Researcher: The target is a multidrug ABC transporter ATP-binding protein from Eubacteriales, possibly just one domain of it.

Target sequence: MPYIEVKNYSKTLKKRLVLDDANLEVVKGEVVGLYGRNGSGKTMLLRAIAGLILPDEGMVLVNGVELKGSNRFPKSCGLIIETLEFWDNLDAKSTLEVISAVNNIASEDDIARALARVGLDPNDKTKVKKFSLGMKQKLAIAQAIFEKPDLLLLDEPTNSLDKESRDNFVKIIKEEKERGCTIIISSHIMEDLNNCCDRIVEIESGKIRN

Starting minibinder: QRFVEKLEKAESYQEIMEILEKNPELRKKLVKFLISELGFQNKKEIIEFFKHYSAVGLYEVRKFAKKVKENPDFLEQ

Here is the predicted structure of the unmutated complex.
């Protein structure tokens, strides 16, 4: 049974057809890689599944529910899209605390555990403004996973990571899959997808190759 | 403006909400910004967005604050 269904999805933004009759089915608990060049539609497809854009034609269903109206957003989704900018004057722990306070889903222990998983010290008071790009990417991964979502949508999550951290990311993805999470990961680098995905789907000029 | 600087420097969700409660015009500009940036139809969708994607929502608040600080006429057009 498909957990995610993208059906005949088309979208034009600023006179450019960014998704063109896109079709995709993802099974619950599957890790799917989206491979394509920058500008191919990877980010737009993730935005579509997240409910952050709405189609001109077609639809998206998550867990059998069409994303429209009062159901516009998937109920349980961790997300990395674009380069996230965190508050410069917060440390990593405080950053996740601010995020957690909106819905009060994650405990203090969940926050500490997620930071440790990505290789950040939960007790380090270093401010985000002093973070390297790699540390900011690790924080983005932690914020996507710390609430234990049923769905992860990750746009270029390995950018700025060194080899050790990329290997650790693969481990994290396997652990989230074992937890039952459905995961979509975009990359323009095939090797990154080969290491953690159950299958890889190519996207070019807004079209998904089946 | 002093509220925009406080919003940019806020270090907790509670502080952000307190700033927005005390400045209805800044809150209205933020709503307008979110509608234009994310294509929302109404306030209910914005509330649901924050509930589902709090990290992205808080990022958009910070992005808004930076833009208003750098260009005070932002969104008045």
């Amino acid at each position: 049974m498909p957990y995610i269904e993208v059906k005949n999805y088309s979208k034009t933004l600023k006179k450019r057809l960014v998704l063109d009759d896109a079709n995709l089915e993802v099974v619950k608990g599957e890790v799917v890689g989206l491979y394509g060049r920058n500008g191919s539609g990877k980010t737009m497809l993730l935005r579509a599944i997240a409910g952050l854009i709405l189609p001109d034609e077609g639809m998206v269903l998550v867990n059998g529910v069409e994303l429209k109206g009062s159901n516009r957003f998937p109920k349980s989704c961790g997300l990395i899209i674009e380069t996230l900018e965190f508050w410069d004057n917060l440390d990593a722990k405080s950053t996740l605390e601010v995020i957690s306070a909106v819905n009060n889903i994650a405990s203090e222990d969940d926050i500490a555990r997620a930071l440790a998983r990505v290789g950040l010290d939960p007790n380090d008071k270093t401010k985000v403004k002093k973070f390297s790009l790699g540390m900011k990417q690790k924080l983005a991964i932690a914020q996507a996973i710390f609430e234990k979502p049923d769905l992860l949508l990750l746009d270029e999550p390995t950018n700025s990571l060194d080899k050790e951290s990329r290997d650790n990311f693969v481990k994290i993805i396997k652990e989230e899959k074992e937890r039952g999470c459905t995961i979509i990961i975009s990359s323009h680098i095939m090797e990154d997808l080969n290491n953690c995905c159950d299958r890889i789907v190519e996207i070019e000029s807004g079209k998904i190759r089946n | 403006q002093r509220f925009v600087e406080k919003l940019e420097k806020a270090e907790s969700y509670q502080e952000i909400m307190e700033i927005l409660e005390k400045n209805p015009e800044l809150r209205k500009k933020l709503v307008k910004f979110l509608i234009s940036e994310l294509g929302f139809q109404n306030k209910k969708e914005i509330i649901e967005f924050f509930k589902h994607y709090s990290a992205v929502g808080l990022y958009e608040v910070r992005k808004f604050a930076k833009k208003v600080k750098e260009n005070p006429d932002f969104l008045e057009q």

Modeller: Every structure and outcome here is a computed prediction, not a measurement.

Researcher: Tell me plainly whether Y53W is predicted to help or harm the binder's binding.

Modeller: Harm. The binder's Y53, in the loop between helices 4 and 5, hydrogen-bonds to the backbone of target A50 and nestles among A50, L52, F73, C77 and L79. Tryptophan may be too bulky for that pocket, though the mutant can't be placed reliably on the target.

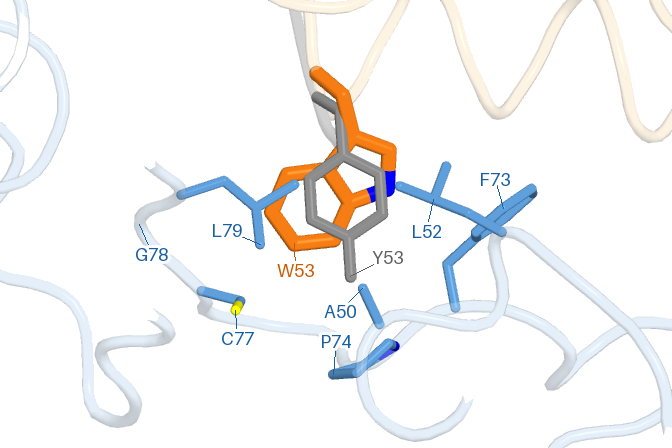
Y53W near target A50, L52, F73 and L79, with the old side chain gray, the new one orange and target residues blue. Dashes in these pictures mark polar contacts in a single prediction; only those that persist from model to model count as bonds in the text.

Researcher: If the binder carried Y13D/Y53F, would its predicted binding get stronger?

Modeller: No, it would weaken, and its position becomes uncertain. Aspartate puts a charge where Y13, in binder helix 2, lies against the target's nonpolar A101 and V102. Phenylalanine lacks the hydroxyl to bond with target A50. Either could be responsible.

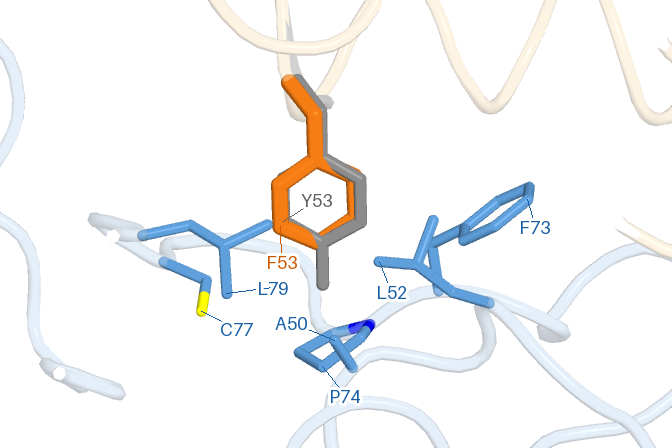
Y53F with target A50, L52, F73 and L79.

Researcher: True or false: F50R/V56F is predicted to bind less tightly than the best design so far.

Modeller: True, less tightly. F50 in binder helix 4 only grazes target V102 and N103, and V56 in helix 5 only grazes L79. Burying a charge or crowding in a ring could hurt, but without a dependable model of the complex I can't tell which.

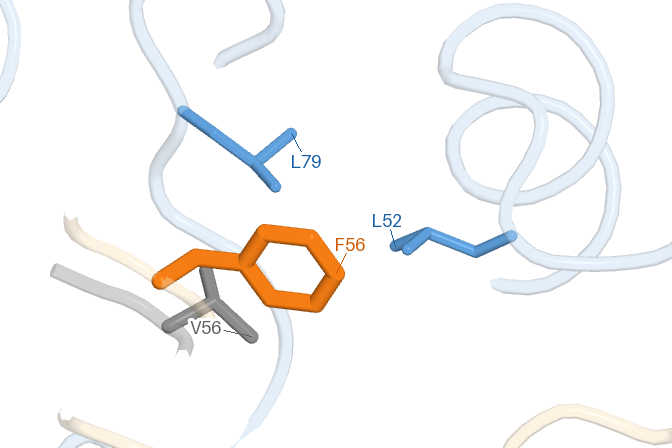
V56F beside target L52 and L79.

Researcher: Does F49R help or harm in the prediction?

Modeller: It harms, leaving no clear binding mode. F49 in binder helix 4 rests on target L52 and F73, a greasy patch that probably suits a ring better than a charged arginine.

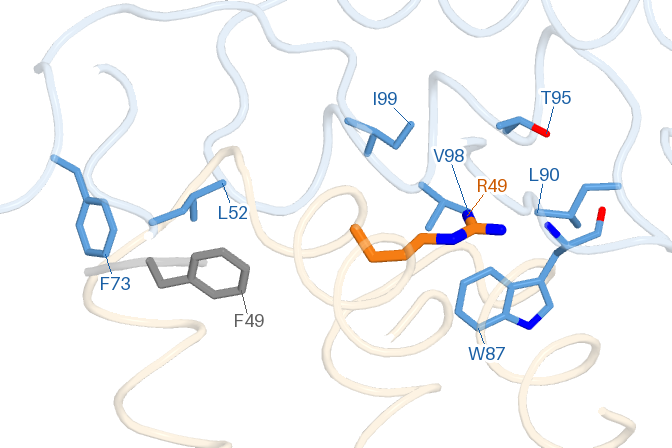
F49R laid onto the earlier design's pose, with target residues including L52 and F73.

Researcher: Would V61K be expected to strengthen binding?

Modeller: No, to weaken it. V61 in binder helix 5 hardly reaches target W87, and the mutant's placement is unreliable, so contacts explain little. Perhaps lysine disturbs the binder's own packing.

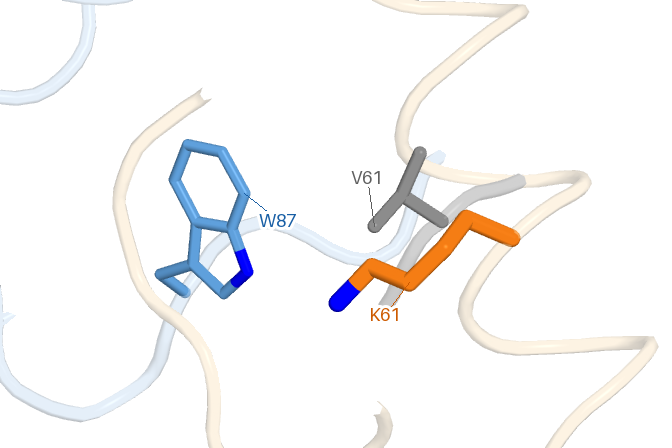
V61K next to target W87.

Researcher: True or false: E11F loosens the modelled binding.

Modeller: False; it's roughly equal. E11, in a binder loop, touches target L90, while phenylalanine also reaches W87 and V98. Binder L38 picks up target L52, and new hydrogen bonds form to the target's R72 and E85. But binder Y13, I16 and E48 lose contact with V102, W87 and F73 respectively, so gains and losses may cancel. The starting design stays.

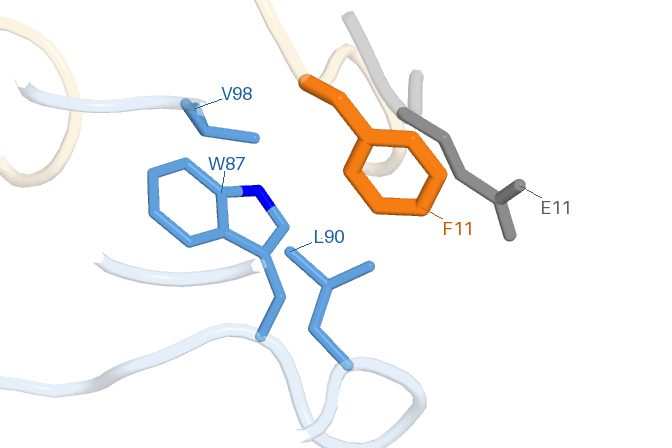
E11F with target W87, L90 and V98, the old binder laid onto the new pose.

Researcher: Is Y13R/E48I predicted to help or harm?

Modeller: Harm, and the binder has no convincing placement. Arginine brings a charge to target A101 and V102. Isoleucine replaces a glutamate in binder helix 4 that leans on target F73, and its branched shape may fit less well. The effects can't be separated.

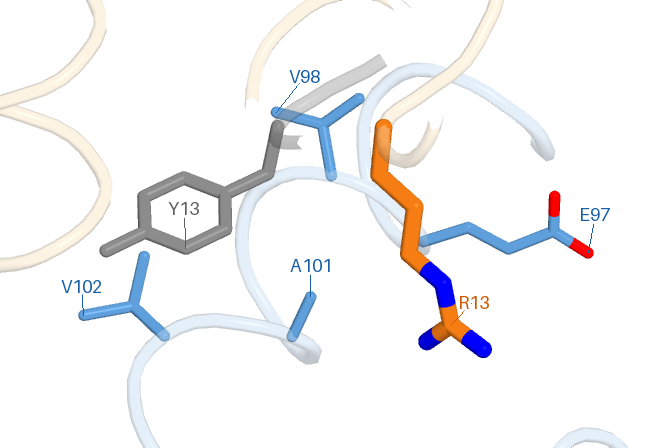
Y13R near target E97, V98, A101 and V102.

Researcher: With L7M, would predicted binding get stronger?

Modeller: No, it would stay about the same. In binder helix 1, leucine and methionine both just brush target W87, so swapping these similar nonpolar side chains changes little. It isn't kept.

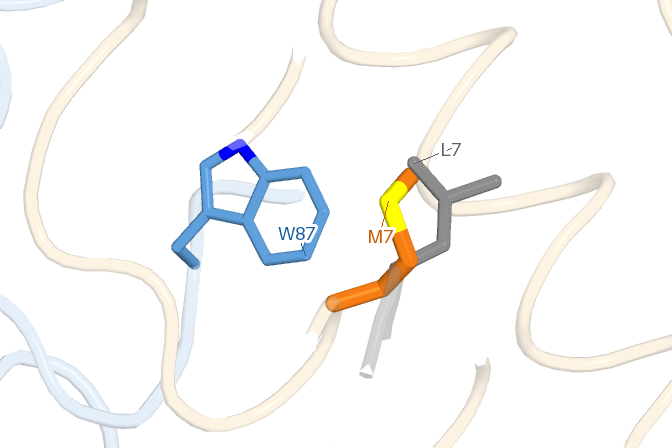
L7M beside target W87.

Researcher: True or false: A10I/L58I is expected to bind less tightly than the best design so far.

Modeller: True. The binder's loop residue A10 scarcely meets target W87, while L58 in helix 5 sits against V98 and I99. Added bulk at 10 or branching nearer the backbone at 58 might spoil the fit, but the mutant's geometry is too uncertain to say.

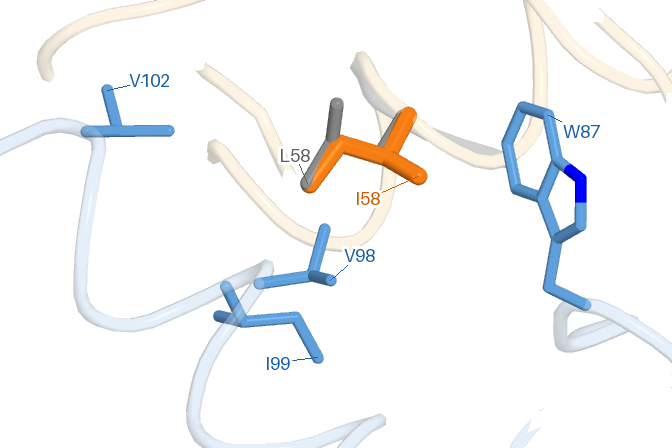
L58I among target W87, V98, I99 and V102.

Researcher: What about E48Y/F49G: predicted help or harm?

Modeller: Harm, with no trustworthy arrangement of the complex. Both binder residues contact target F73, and F49 also covers L52. Glycine removes that cover and may loosen helix 4, although the new tyrosine could share the blame.

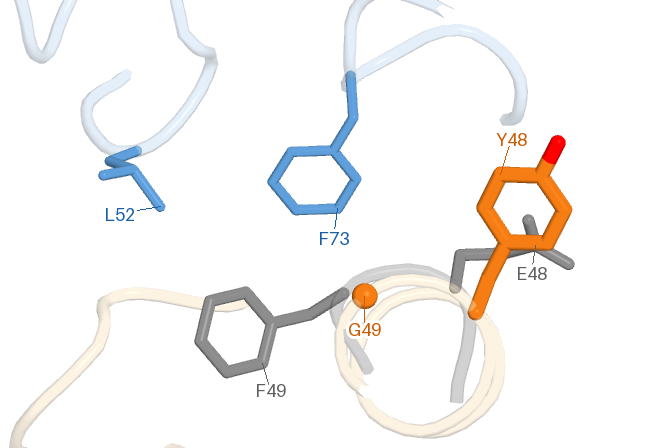
E48Y/F49G laid onto the earlier design's pose, with target L52 and F73.

Researcher: If the binder carried Y13L, would computed binding improve?

Modeller: No, it would stay about the same, so it isn't adopted. Leucine keeps a nonpolar side chain for target A101 and V102, unlike aspartate or arginine. However, the mutant's position is doubtful, so I can't say those contacts survive.

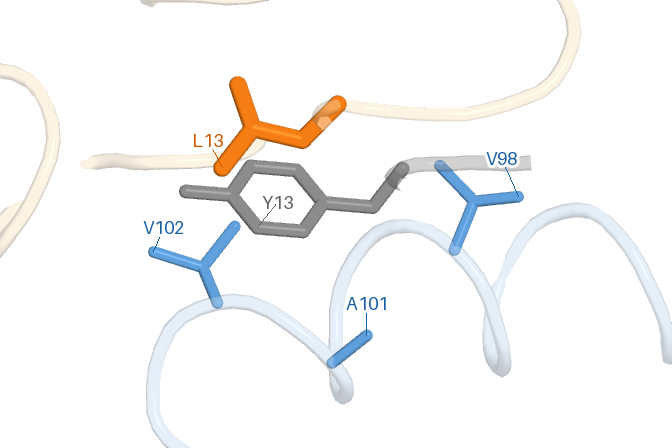
Y13L near target V98, A101 and V102.

Researcher: True or false: H52F weakens predicted binding.

Modeller: True, it weakens. H52 in binder helix 4 lies against target F73 and K75. Phenylalanine is slightly larger and lacks the ring nitrogens that may suit this partly polar spot. That's only an inference, since the mutant isn't modelled with confidence.

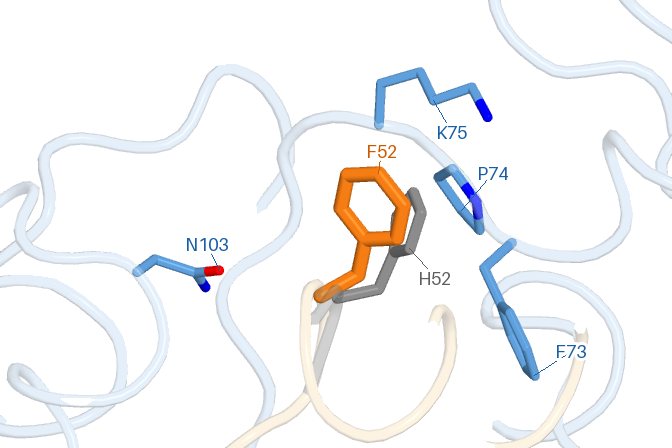
H52F with target F73, P74, K75 and N103.

Researcher: Tell me whether Y59S helps or harms the predicted binding.

Modeller: It helps greatly, and this becomes the best design so far. Y59 in binder helix 5 contacts target L84 and E85. Serine keeps both and adds a hydrogen bond to the E85 backbone. Binder A55 now meets target Q143, V56 meets L84 and V61 meets W87, though S54 loses its bond to the I99 backbone. Removing the large ring probably lets the helix settle closer.

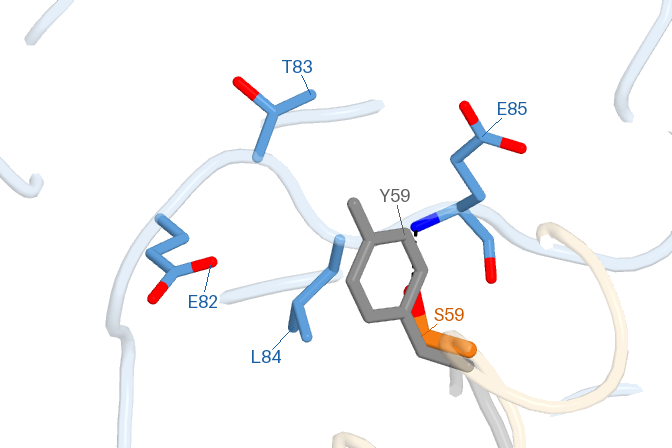
Y59S beside target E82, T83, L84 and E85.

Researcher: Would adding E11L/F40L to that design strengthen the modelled binding?

Modeller: No, it would weaken it. L11 adds target W87 to its L90 contact, but in another binder loop, L40 nearly loses R72 and F73, which the broader phenylalanine covered. Binder Y13 also leaves A101 and V102, and I16 leaves W87. Fresh contacts from binder A10 and L58 to W87, and G39 to R72, apparently don't compensate. Neither mutation can be singled out.

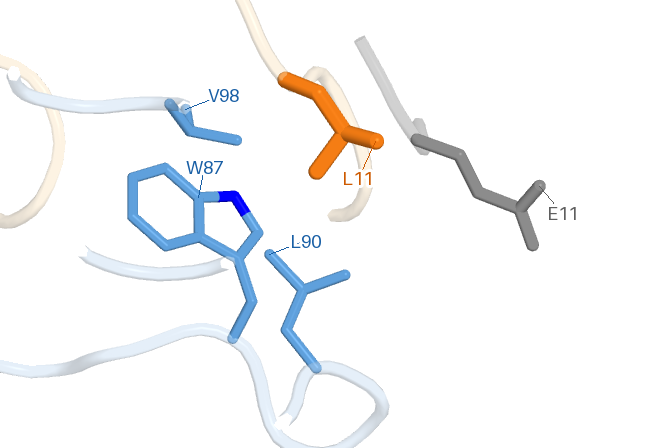
E11L with target W87, L90 and V98, the old binder laid onto the new pose.

Researcher: True or false: L38Y is predicted to bind less tightly than the best design so far.

Modeller: False; it binds more tightly in the prediction and is kept alongside Y59S. In the Y59S design, L38 in binder helix 3 only skims target L52. Tyrosine makes firm contact there, and a backbone hydrogen bond links it to target R72. Its longer ring seems to fill space that leucine left open.

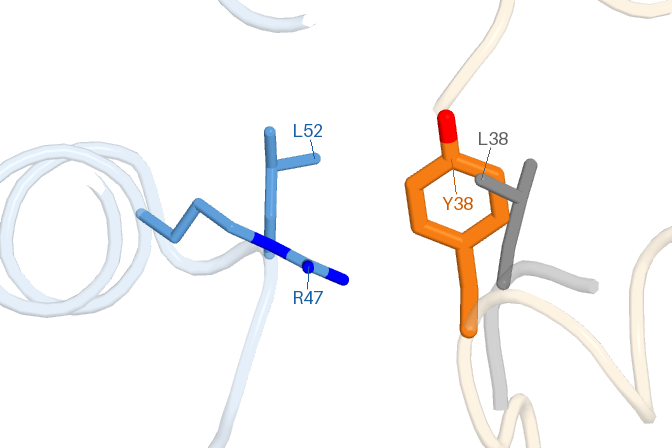
L38Y near target R47 and L52.

Researcher: Is R62P expected to help or harm?

Modeller: Harm. R62 in binder helix 5 touches target E85 and W87 and forms a salt bridge with D88. Proline keeps the first two contacts but has no charge for D88, and it may distort the helix. Binder V56 gains target I81, while Y38 loses its bond to R72 and S54 slips off I99.

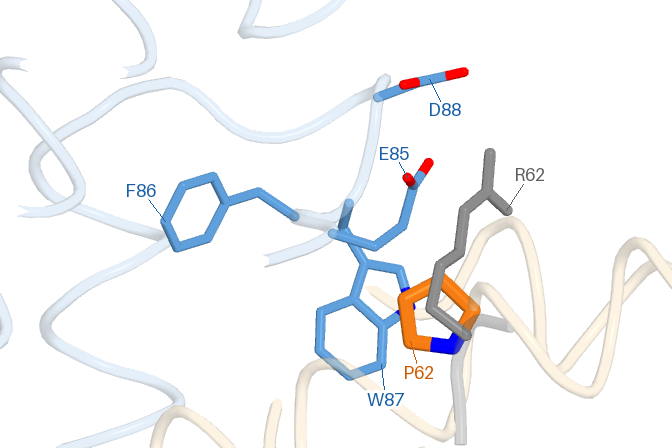
R62P with target E85, F86, W87 and D88.

Researcher: Would K51N make predicted binding stronger?

Modeller: No, it would be much the same, so lysine stays. This position in binder helix 4 has a backbone hydrogen bond to target N103 with either residue, which may be why the side chain matters little. A new contact between binder V56 and target I81 brings no evident benefit.

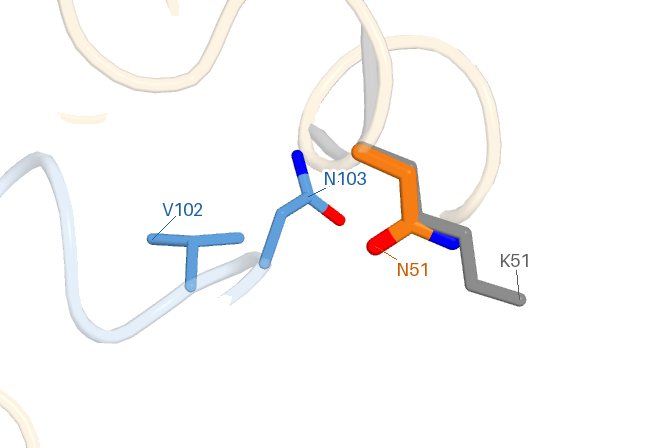
K51N beside target V102 and N103.

Researcher: True or false: Y53H/V56L reduces predicted affinity relative to the best design so far.

Modeller: False; predicted affinity rises, and both mutations are kept. Histidine preserves the hydrogen bond to the backbone of target A50 and the contacts with A50, F73, C77 and L79, but gives up L52. Leucine at 56 takes up L52 and adds I81 to valine's L79 and L84, while binder S54 loses touch with I99. The smaller ring may make room for the longer leucine, but neither mutation appears alone, so the credit goes to the pair.

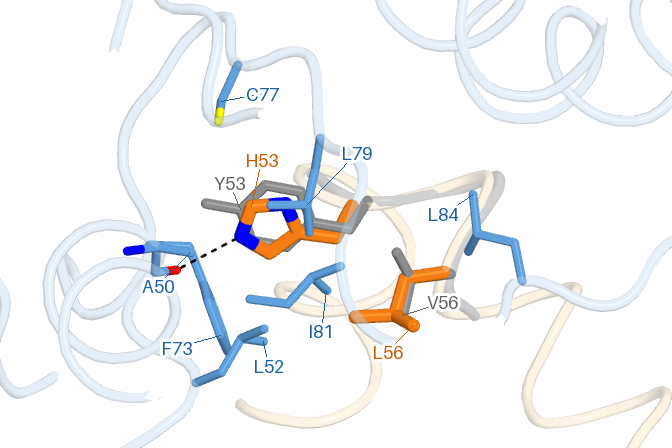
Y53H/V56L among target A50, L52, F73, C77, L79, I81 and L84.

Researcher: Which design is best overall?

Modeller: L38Y/Y53H/V56L/Y59S, which has a confidently modelled interface and is predicted to bind far better than the start.

Its sequence: QRFVEKLEKAESYQEIMEILEKNPELRKKLVKFLISEYGFQNKKEIIEFFKHHSALGLSEVRKFAKKVKENPDFLEQ

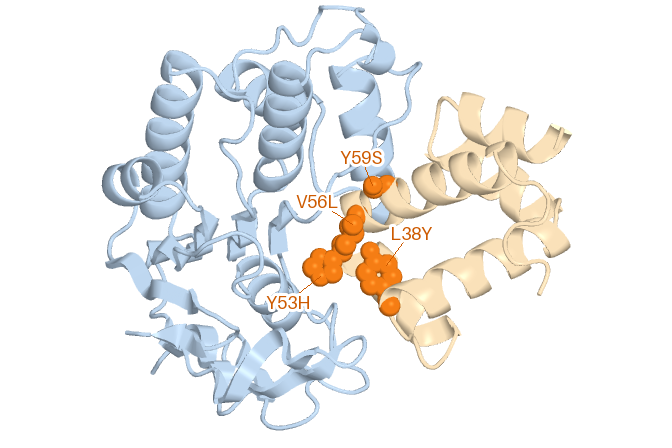
The whole final complex, with the target pale blue, the binder pale orange and side chains that differ from the start as orange spheres.

Researcher: What does this target want from a binder?

Modeller: The predictions favor nonpolar cover over the target's L52 and F73, supplied by the binder's rings at 38, 40 and 49. They favor a ring at binder 53 that can hydrogen-bond to target A50, with histidine there paired with leucine at 56 to reach L79, I81 and L84. At binder 59, the clearest preference is for a small serine that bonds to the backbone of target E85.

The modelled interface also uses binder Y13, A55 and L58 along the target helix spanning V98 to V102, and I16 and V61 against target W87. Salt bridges join binder R62 to target D88 and binder E45 to target R72.

The predictions argue against tryptophan at binder 53, phenylalanine at 52, positive charge at 49 or 61, and proline at 62. Charge at 13 and a smaller side chain at 40 look unfavorable too, though they appear only alongside other mutations. Substitutions at 7, 11 and 51 offer no predicted gain, even when they add contacts.